Student: What is the target, and where does the binder sit?

Tutor: It is a periplasmic divalent cation tolerance protein from Burkholderiaceae, possibly just one domain of it. The binder, a nanobody, covers parts of two helices, nearby loops and some strand residues.

Student: Here is the target: MVVVLMLTTVPDAATAAALADGALGARLAACVSELGAIKSRYHWQGKVETADEIQLLFKTSAVRALELERFIVAHHPYDTPEILSWQATASDAYGQWVAGETQRLFHV

And the starting nanobody: QVQLQESGGGLVQAGGSLRVSCAASGRLDEFYLVAWFRQAPGKEREFLAAMFWDDLTSYGDSVRGRFTISRDYAKNSVDLQLDGLRPEDTAVYYCAAREKRDSPHPPGTYYYWGQGTQVTVSS

Backbone model:
């Protein structure tokens, strides 16, 4: 089965918790793995800068991936956040679990 | 310049409750995110809870289920209800607010910080 992996990088624990809790609560992801603290080096305004960040990996279904991306953009502290996604082949049991946990919530 | 003020700290017995409040010189709902942290002596600052401009909330693992963040529009405050307090919750509690940044990888955290309110939990 196919699952979608989505990676983003956030500046602190408050943002990491908010994105994970929000994505899980809205069933936009089945699992969010906090991969841990990283040091990023990047080009910005003609210099190479350094930042301490936290990397998050979201695991979702193909049908929810676009909504997950939009949720991350809306709640990300950066105007141009790093959001990278790709499809992965999952075992049938895991893929079925991901599809089941990411079904849309229907509330009035 | 934005100034944040915490209130509601104090001494409470184990198992008790307190509500700490964060107010600002401007409207708190205009910030991208308002968050609560704490710092005990000899420990690093710990994230507790956050409230986004759209009332999305999140919690740190150590306090999930015990603490509740909420916005009070009438008081222009973001409050943290502290329930089931234990001596290990003794700390200075800080409110912080941040604006959105235009860098894809901004250096460090860009928060406006309050001065803190002491919460002491006796056994």
């Amino acid at each position: 089965m196919v699952v979608v992996l989505m990676l983003t990088t956030v500046p602190d624990a408050a943002t990491a918790a908010a994105l994970a809790d929000g994505a899980l609560g809205a069933r936009l992801a089945a699992c969010v793995s906090e991969l841990g603290a990283i040091k990023s080096r990047y080009h910005w305004q003609g210099k190479v800068e350094t930042a301490d960040e936290i990397q998050l990996l979201f695991k979702t279904s193909a049908v929810r991936a676009l909504e997950l991306e939009r949720f991350i953009v809306a709640h990300h502290p950066y105007d141009t956040p790093e959001i990278l996604s790709w499809q992965a082949t999952a075992s049938d049991a895991y893929g079925q679990w991901v599809a089941g946990e990411t079904q849309r919530l229907f509330h009035v | 310049q934005v100034q944040l003020q915490e209130s509601g700290g104090g001494l409470v017995q184990a198992g008790g409750s307190l509500r700490v409040s964060c107010a600002a010189s401007g409207r708190l709902d205009e910030f991208y995110l308002v968050a609560w942290f704490r710092q005990a002596p000899g420990k690093e600052r710990e994230f507790l809870a956050a409230m986004f401009w759209d009332d999305l909330t999140s919690y740190g693992d150590s306090v999930r289920g015990r603490f509740t963040i909420s916005r009070d529009y009438a008081k222009n405050s973001v409050d943290l209800q502290l329930d089931g307090l234990r001596p290990e919750d003794t700390a200075v509690y800080y409110c912080a607010a941040r604006e959105k940044r235009d860098s894809p990888h901004p250096p460090g955290t860009y928060y406006y910080w309050g001065q803190g309110t002491q919460v002491t939990v006796s056994s």

How should I read the results?

Tutor: All structures and binding effects here are predicted by a model, and none is measured in a laboratory. Numbering runs sequentially along each chain, with no antibody scheme. Mutations are always in the binder and are made on the baseline, the best design so far.

Student: The first step pairs S58R in CDR2 with Y111K in CDR3. What happens?

Tutor: Computed binding goes down. Ser58 rests against the target's Ala17, Ala18 and Asp21, hydrogen-bonding to the Ala18 backbone, while Tyr111 hydrogen-bonds to the target's Asp12. Positive charges near those aspartates sound attractive, but the variant has no reliable pose. Arginine may be too bulky so close to the helix.

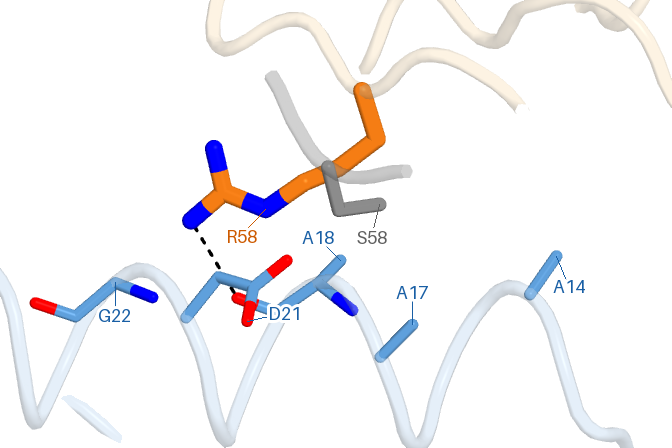
S58R near the target's Ala17, Ala18 and Asp21, with the old side chain gray, the new one orange and target residues blue. Here and below, any dashes link polar atoms that lie close in one sampled model; a bond that most other predictions lack is treated as absent in the text.

Student: What about F52L and L56I, both in CDR2?

Tutor: Computed binding drops. Phe52 lies against the target's Ala18 and His75, and Leu56 against its Phe71 and His75. Both replacements stay hydrophobic, yet the model cannot place the variant confidently, so the contacts offer no explanation.

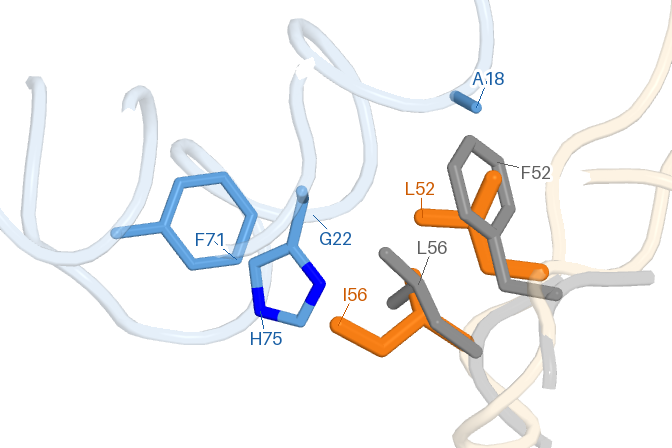
L56I and F52L with the target's Ala18, Phe71 and His75.

Student: And P106F with Y111H, in CDR3?

Tutor: Down goes computed binding, with no dependable pose. Pro106 packs against the target's Tyr78 and probably shapes the loop, while histidine may not reach the target's Asp12 as tyrosine does. Either could be responsible.

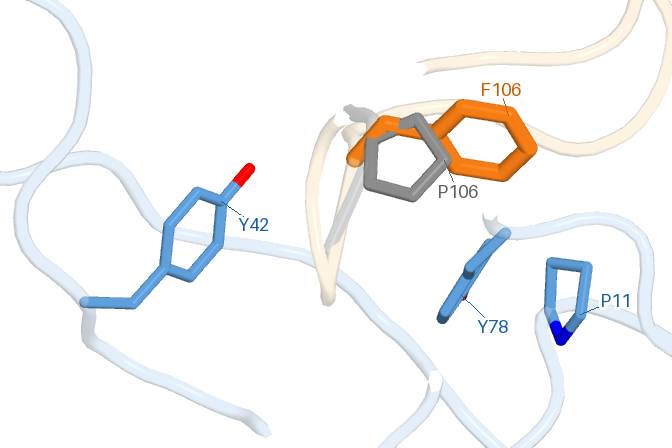
P106F with the target's Pro11, Tyr42 and Tyr78.

Student: Next, F52S with R101Y in CDR3?

Tutor: Computed binding falls, and the placement is uncertain. Serine gives up the ring that covers the target's Ala18 and His75, a plausible cost. Arg101 bonds to the target's Pro77 backbone to backbone, which tyrosine could in principle also do.

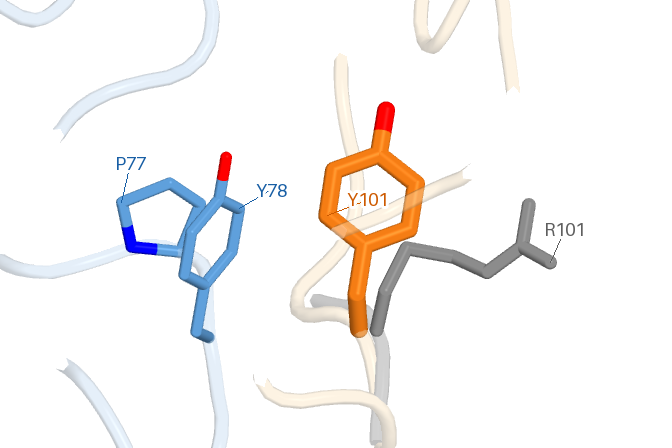
R101Y with the target's Pro77 and Tyr78.

Student: What if two CDR3 prolines change, P104L and P107Q?

Tutor: Computed binding holds level. Leu104 keeps proline's contact with the target's Trp44 and adds Thr80, and Gln107 also reaches Trp44. The binder's Arg101 gains hydrogen bonds to the target backbone, while its Phe47 loses the target's Ala13. Extra contacts bring no net gain, and the baseline stays.

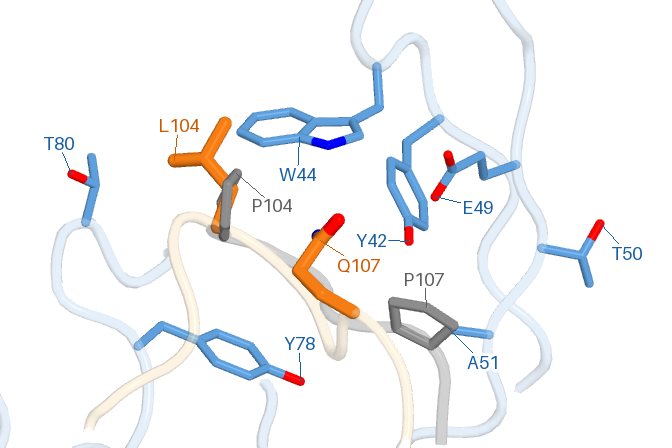
P104L and P107Q with the target's Tyr42, Trp44 and Thr80.

Student: How about R101L and S103A, in the same loop?

Tutor: There is no real change in computed binding. Leu101 keeps the backbone bond to the target's Pro77, adds one to Asp79 and touches Tyr78. Ala103 settles against the target's Trp44, which serine only grazes. Backbone bonding evidently needs no arginine, but neither mutation is kept.

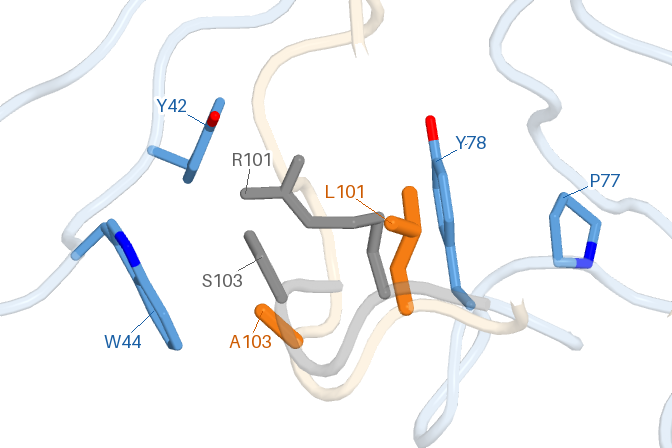
R101L and S103A with the target's Trp44, Pro77 and Tyr78.

Student: Then L56I with S58G, in CDR2?

Tutor: Computed binding goes up sharply, giving a new baseline. Ile56 touches the target's Phe71 and His75, as leucine does. Gly58 gives up serine's hydrogen bond and hardly meets the helix, but the binder's Ala50 now reaches the target's Ala14, and its Phe52 reaches the target's Leu19. Removing a side chain may let the surfaces settle closer, though isoleucine could share the credit.

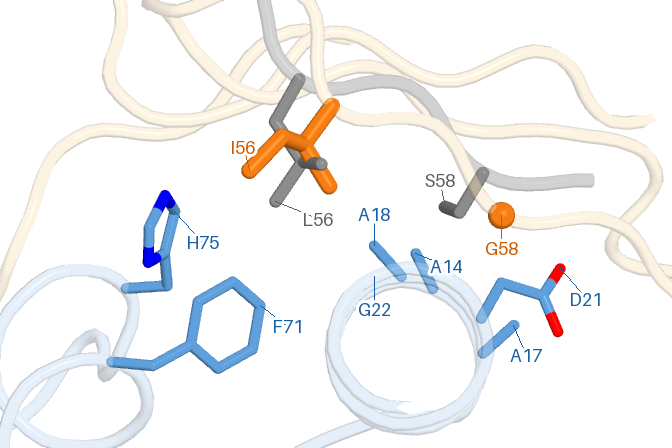
L56I and S58G with the target's Ala18, Asp21, Phe71 and His75.

Student: What do S103F and P104K do in CDR3?

Tutor: They raise computed binding, and both are carried forward. Phe103 contacts the target's Trp44, as serine does in this baseline, and adds Thr80. Position 104 leaves Trp44: lysine lies against the target's Tyr42 and Tyr78, makes a backbone hydrogen bond to Tyr42 and forms a salt bridge with Glu53. A long chain with a charged tip seems suited to aromatic rings beside an acid.

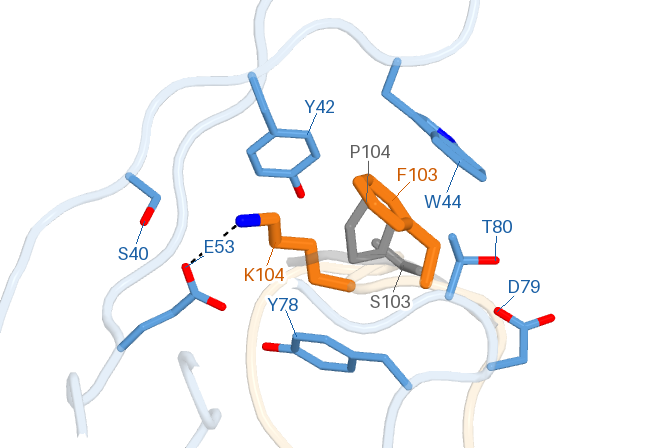
P104K and S103F with the target's Tyr42, Trp44, Glu53 and Tyr78, the old binder laid onto the new pose.

Student: Now G58N with F103H?

Tutor: Computed binding plunges, and no trustworthy pose remains. Asparagine puts a side chain back beside the target's Ala17 and Ala18, while histidine offers the target's Trp44 a smaller, more polar ring. Crowding and poorer packing are both possible.

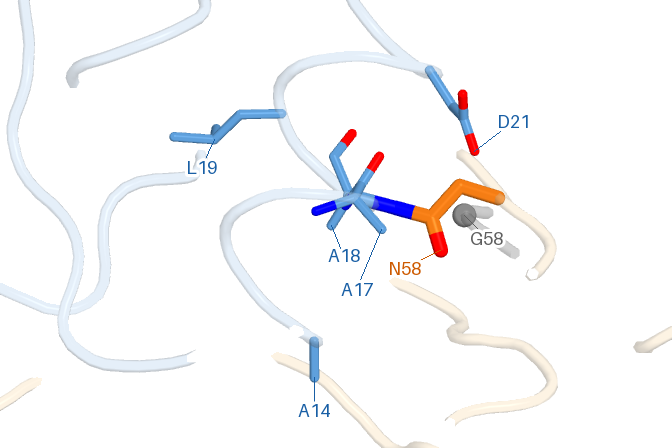
G58N with the target's Ala17, Ala18 and Asp21.

Student: And G58Y with F103I?

Tutor: Computed binding again goes far down, without a settled pose. Isoleucine keeps position 103 hydrophobic but removes its ring. Tyrosine needs much more room than glycine at the target's helix, which fits the idea of crowding.

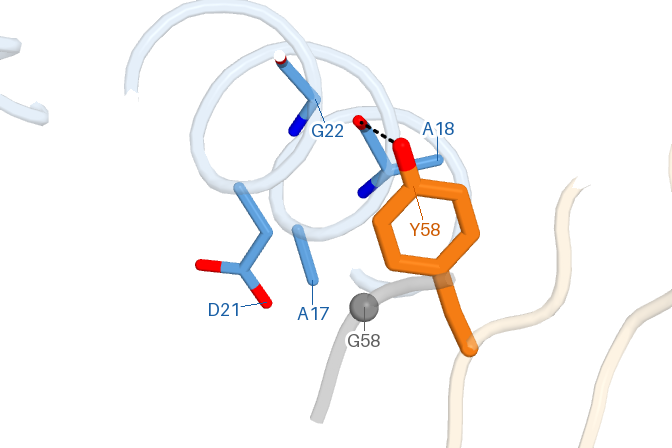
G58Y with the target's Ala17, Ala18 and Asp21.

Student: What about G58L with its neighbor, Y59F?

Tutor: The result is another steep fall in computed binding and an uncertain pose. Tyr59 hydrogen-bonds to the target's Asp21 through its backbone, which phenylalanine retains. Suspicion therefore falls on position 58, where every larger replacement has accompanied a loss, though always with a second mutation.

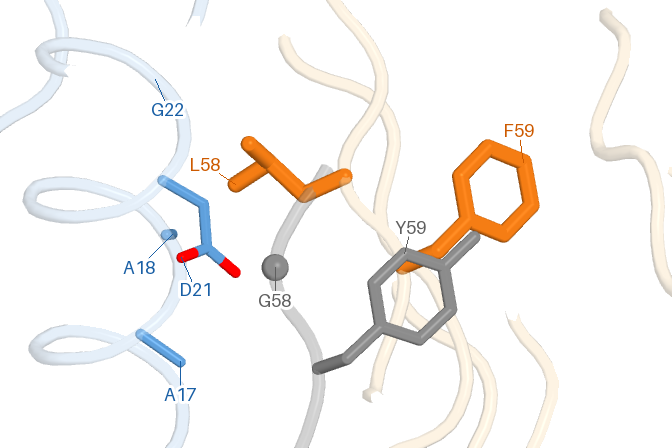
G58L and Y59F with the target's Ala18, Asp21 and Gly22.

Student: Next come T57F in CDR2 and F103Y.

Tutor: Computed binding stays about the same, and so does the baseline. Like threonine, Phe57 only brushes the target's Ala18, Asp21 and Gly22. Tyr103 keeps the target's Trp44 but loses Thr80, and the binder's Phe52 slips off the target's Leu19. Either ring appears acceptable at 103.

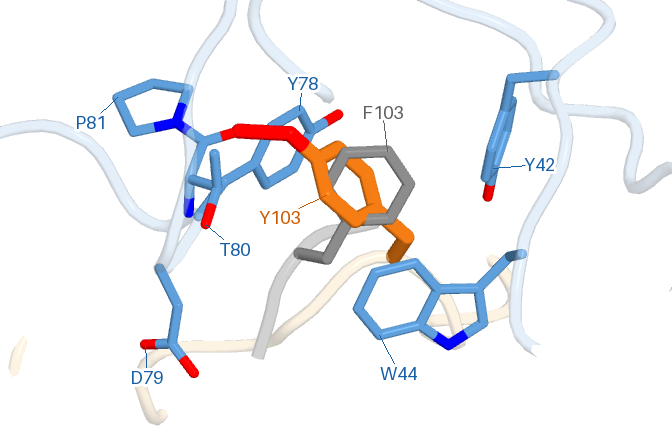
F103Y with the target's Tyr42, Trp44 and Thr80.

Student: What follows from I56R and K104Q?

Tutor: A large drop in computed binding, with no convincing pose. Arginine brings charge to the patch formed by the target's Phe71 and His75, and neutral glutamine cannot make the salt bridge to its Glu53. Their effects cannot be separated.

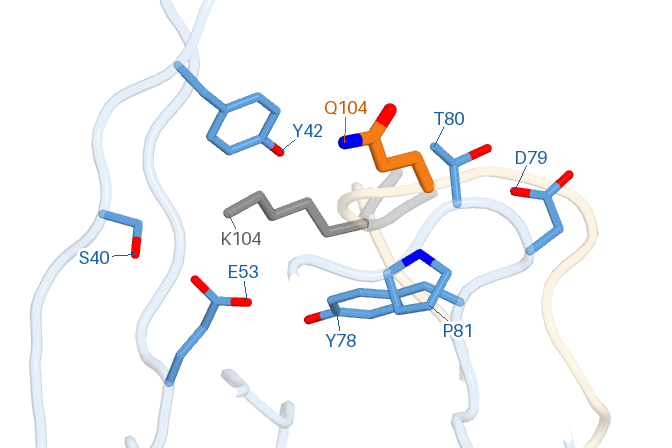
K104Q with the target's Tyr42, Glu53 and Tyr78, the variant laid onto the earlier design's pose.

Student: And F52L with Y59R?

Tutor: Computed binding is essentially unmoved, so neither is adopted. Leu52 keeps the target's Ala18 and His75 but misses Leu19, and Arg59 preserves the backbone bond to the target's Asp21. The binder's Asp54 and Lys100 lose some packing. F52L accompanied a loss earlier, so its effect may depend on its surroundings.

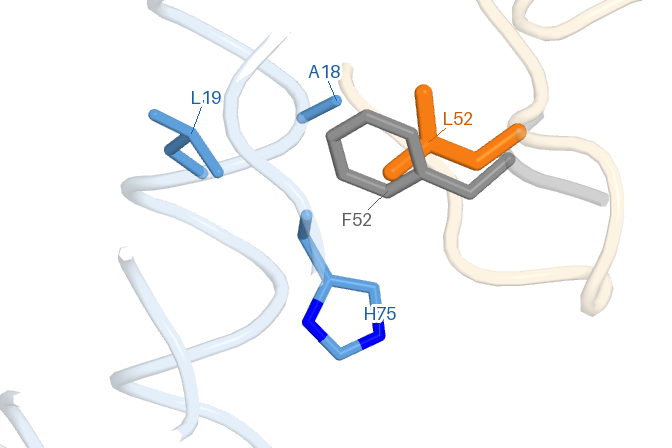
F52L with the target's Ala18, Leu19 and His75.

Student: How does F52Y fare with D102E in CDR3?

Tutor: Computed binding declines. Tyr52 gains a hydrogen bond to the target's His75 backbone but loses Leu19, and the binder's Leu33 leaves the target's Ala14. Glu102 still touches the target's Asp79, without aspartate's close approach of like charges. That sounds helpful, so perhaps the lost hydrophobic packing outweighs the polar gains.

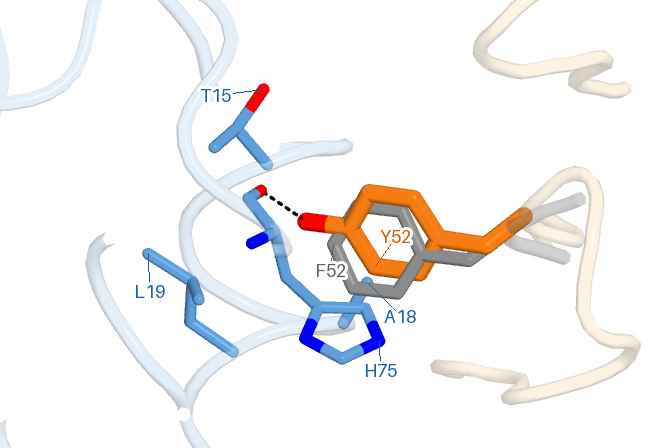
F52Y with the target's Ala18, Leu19 and His75.

Student: What about R101L with Y111M?

Tutor: This pair lowers computed binding. Leu101 packs against the target's Pro77 and Tyr78 and keeps the Pro77 backbone bond, but loses the one this baseline makes to Asp79. Met111 has no hydroxyl for the target's Asp12 and scarcely reaches it. R101L was tolerated in an earlier pairing, making the lost tyrosine the likelier cause.

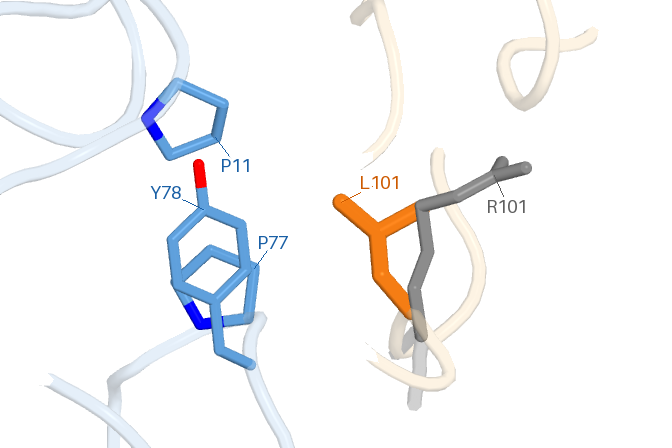
R101L with the target's Pro11, Pro77 and Tyr78.

Student: Then Y32F in CDR1, with K104R?

Tutor: Computed binding goes up, and this becomes the baseline. Phe32 loses tyrosine's hydrogen bond to the target's His75 backbone but still covers His75, His76 and Pro77. Arg104 retains the target's Tyr42, Tyr78 and the Glu53 salt bridge, without lysine's backbone bond. The contacts alone don't explain the gain.

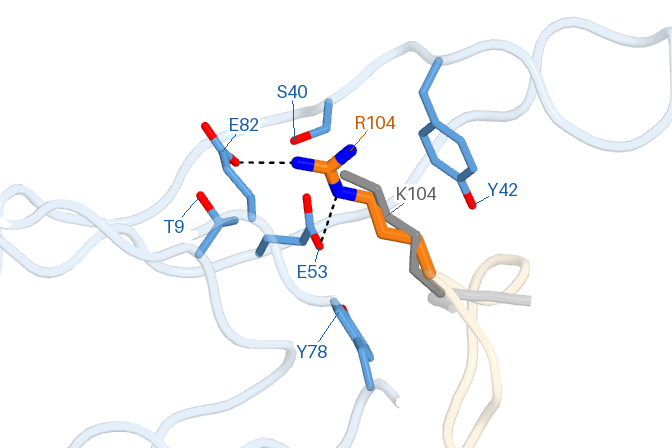
K104R with the target's Tyr42, Glu53 and Tyr78.

Student: What happens with F32H and R104K?

Tutor: Computed binding barely shifts, and the baseline stands. His32 hydrogen-bonds to the target's His75 backbone but leaves His76 and Pro77, and Lys104 keeps only the target's Tyr78. The binder's Arg98 gains a hydrogen bond to the target's Thr15, which may compensate. The salt bridge at 104 appears dispensable here.

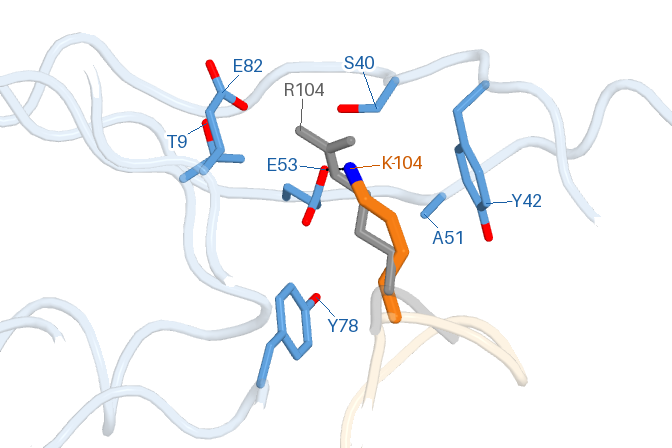
R104K with the target's Tyr42, Glu53 and Tyr78.

Student: And R104K with H105S, in CDR3?

Tutor: Computed binding remains level. This time Lys104 keeps arginine's contacts with the target's Tyr42, Tyr78 and Glu53, salt bridge included. Neither histidine nor serine at 105 touches the target steadily. Lysine and arginine look nearly interchangeable, hinting that Y32F matters more to the preceding gain.

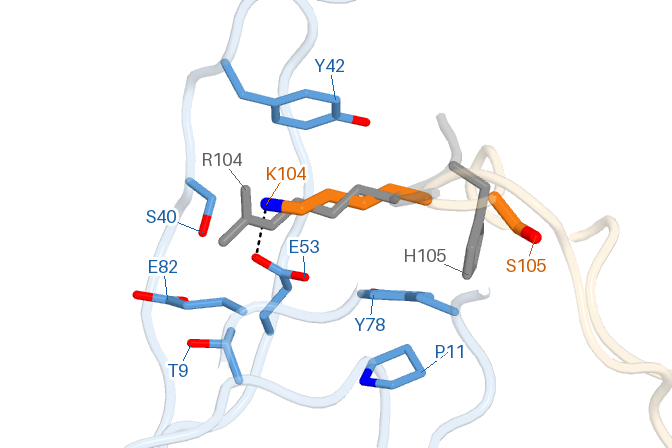
R104K and H105S with the target's Tyr42, Glu53 and Tyr78.

Student: Which design is best overall?

Tutor: The one carrying Y32F, L56I, S58G, S103F and P104R. Its computed binding is far above the start's, and its interface is predicted with confidence.

Its sequence is: QVQLQESGGGLVQAGGSLRVSCAASGRLDEFFLVAWFRQAPGKEREFLAAMFWDDITGYGDSVRGRFTISRDYAKNSVDLQLDGLRPEDTAVYYCAAREKRDFRHPPGTYYYWGQGTQVTVSS

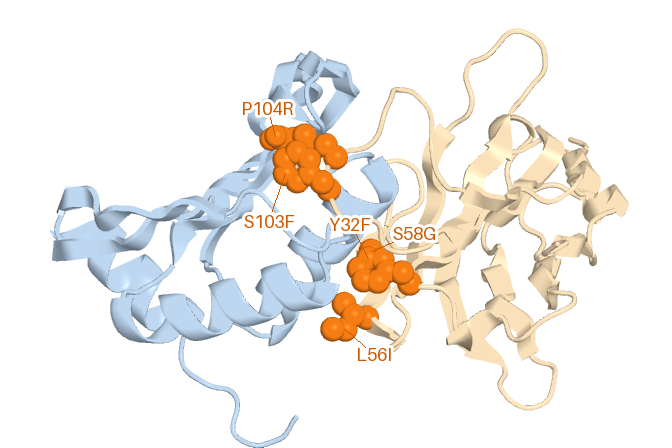
The final complex, with the target pale blue, the binder pale orange and side chains that differ from the start as orange spheres.

Student: So what does this target want from a binder?

Tutor: The predictions favor hydrophobic cover for its helices: the binder's Leu33, Phe47 and Ala50 on the target's Ala14, and the binder's Phe32, Phe52 and Ile56 around the target's His75, with glycine at binder position 58. In CDR3, they favor phenylalanine or tyrosine at 103 against the target's Trp44, and arginine or lysine at 104 among its Tyr42, Tyr78 and Glu53.

The best design also keeps Tyr111 and Arg98 on the target's Asp12, and Arg64 on its Asp21, though those two arginines are never varied. Binder positions 59 and 101 hydrogen-bond through their backbones and seem more forgiving.

The predictions argue against bulk at 58, replacing Tyr111, serine or tyrosine at 52, and combining a charge at 56 with a neutral 104. Since mutations always come in pairs, these preferences remain inferences.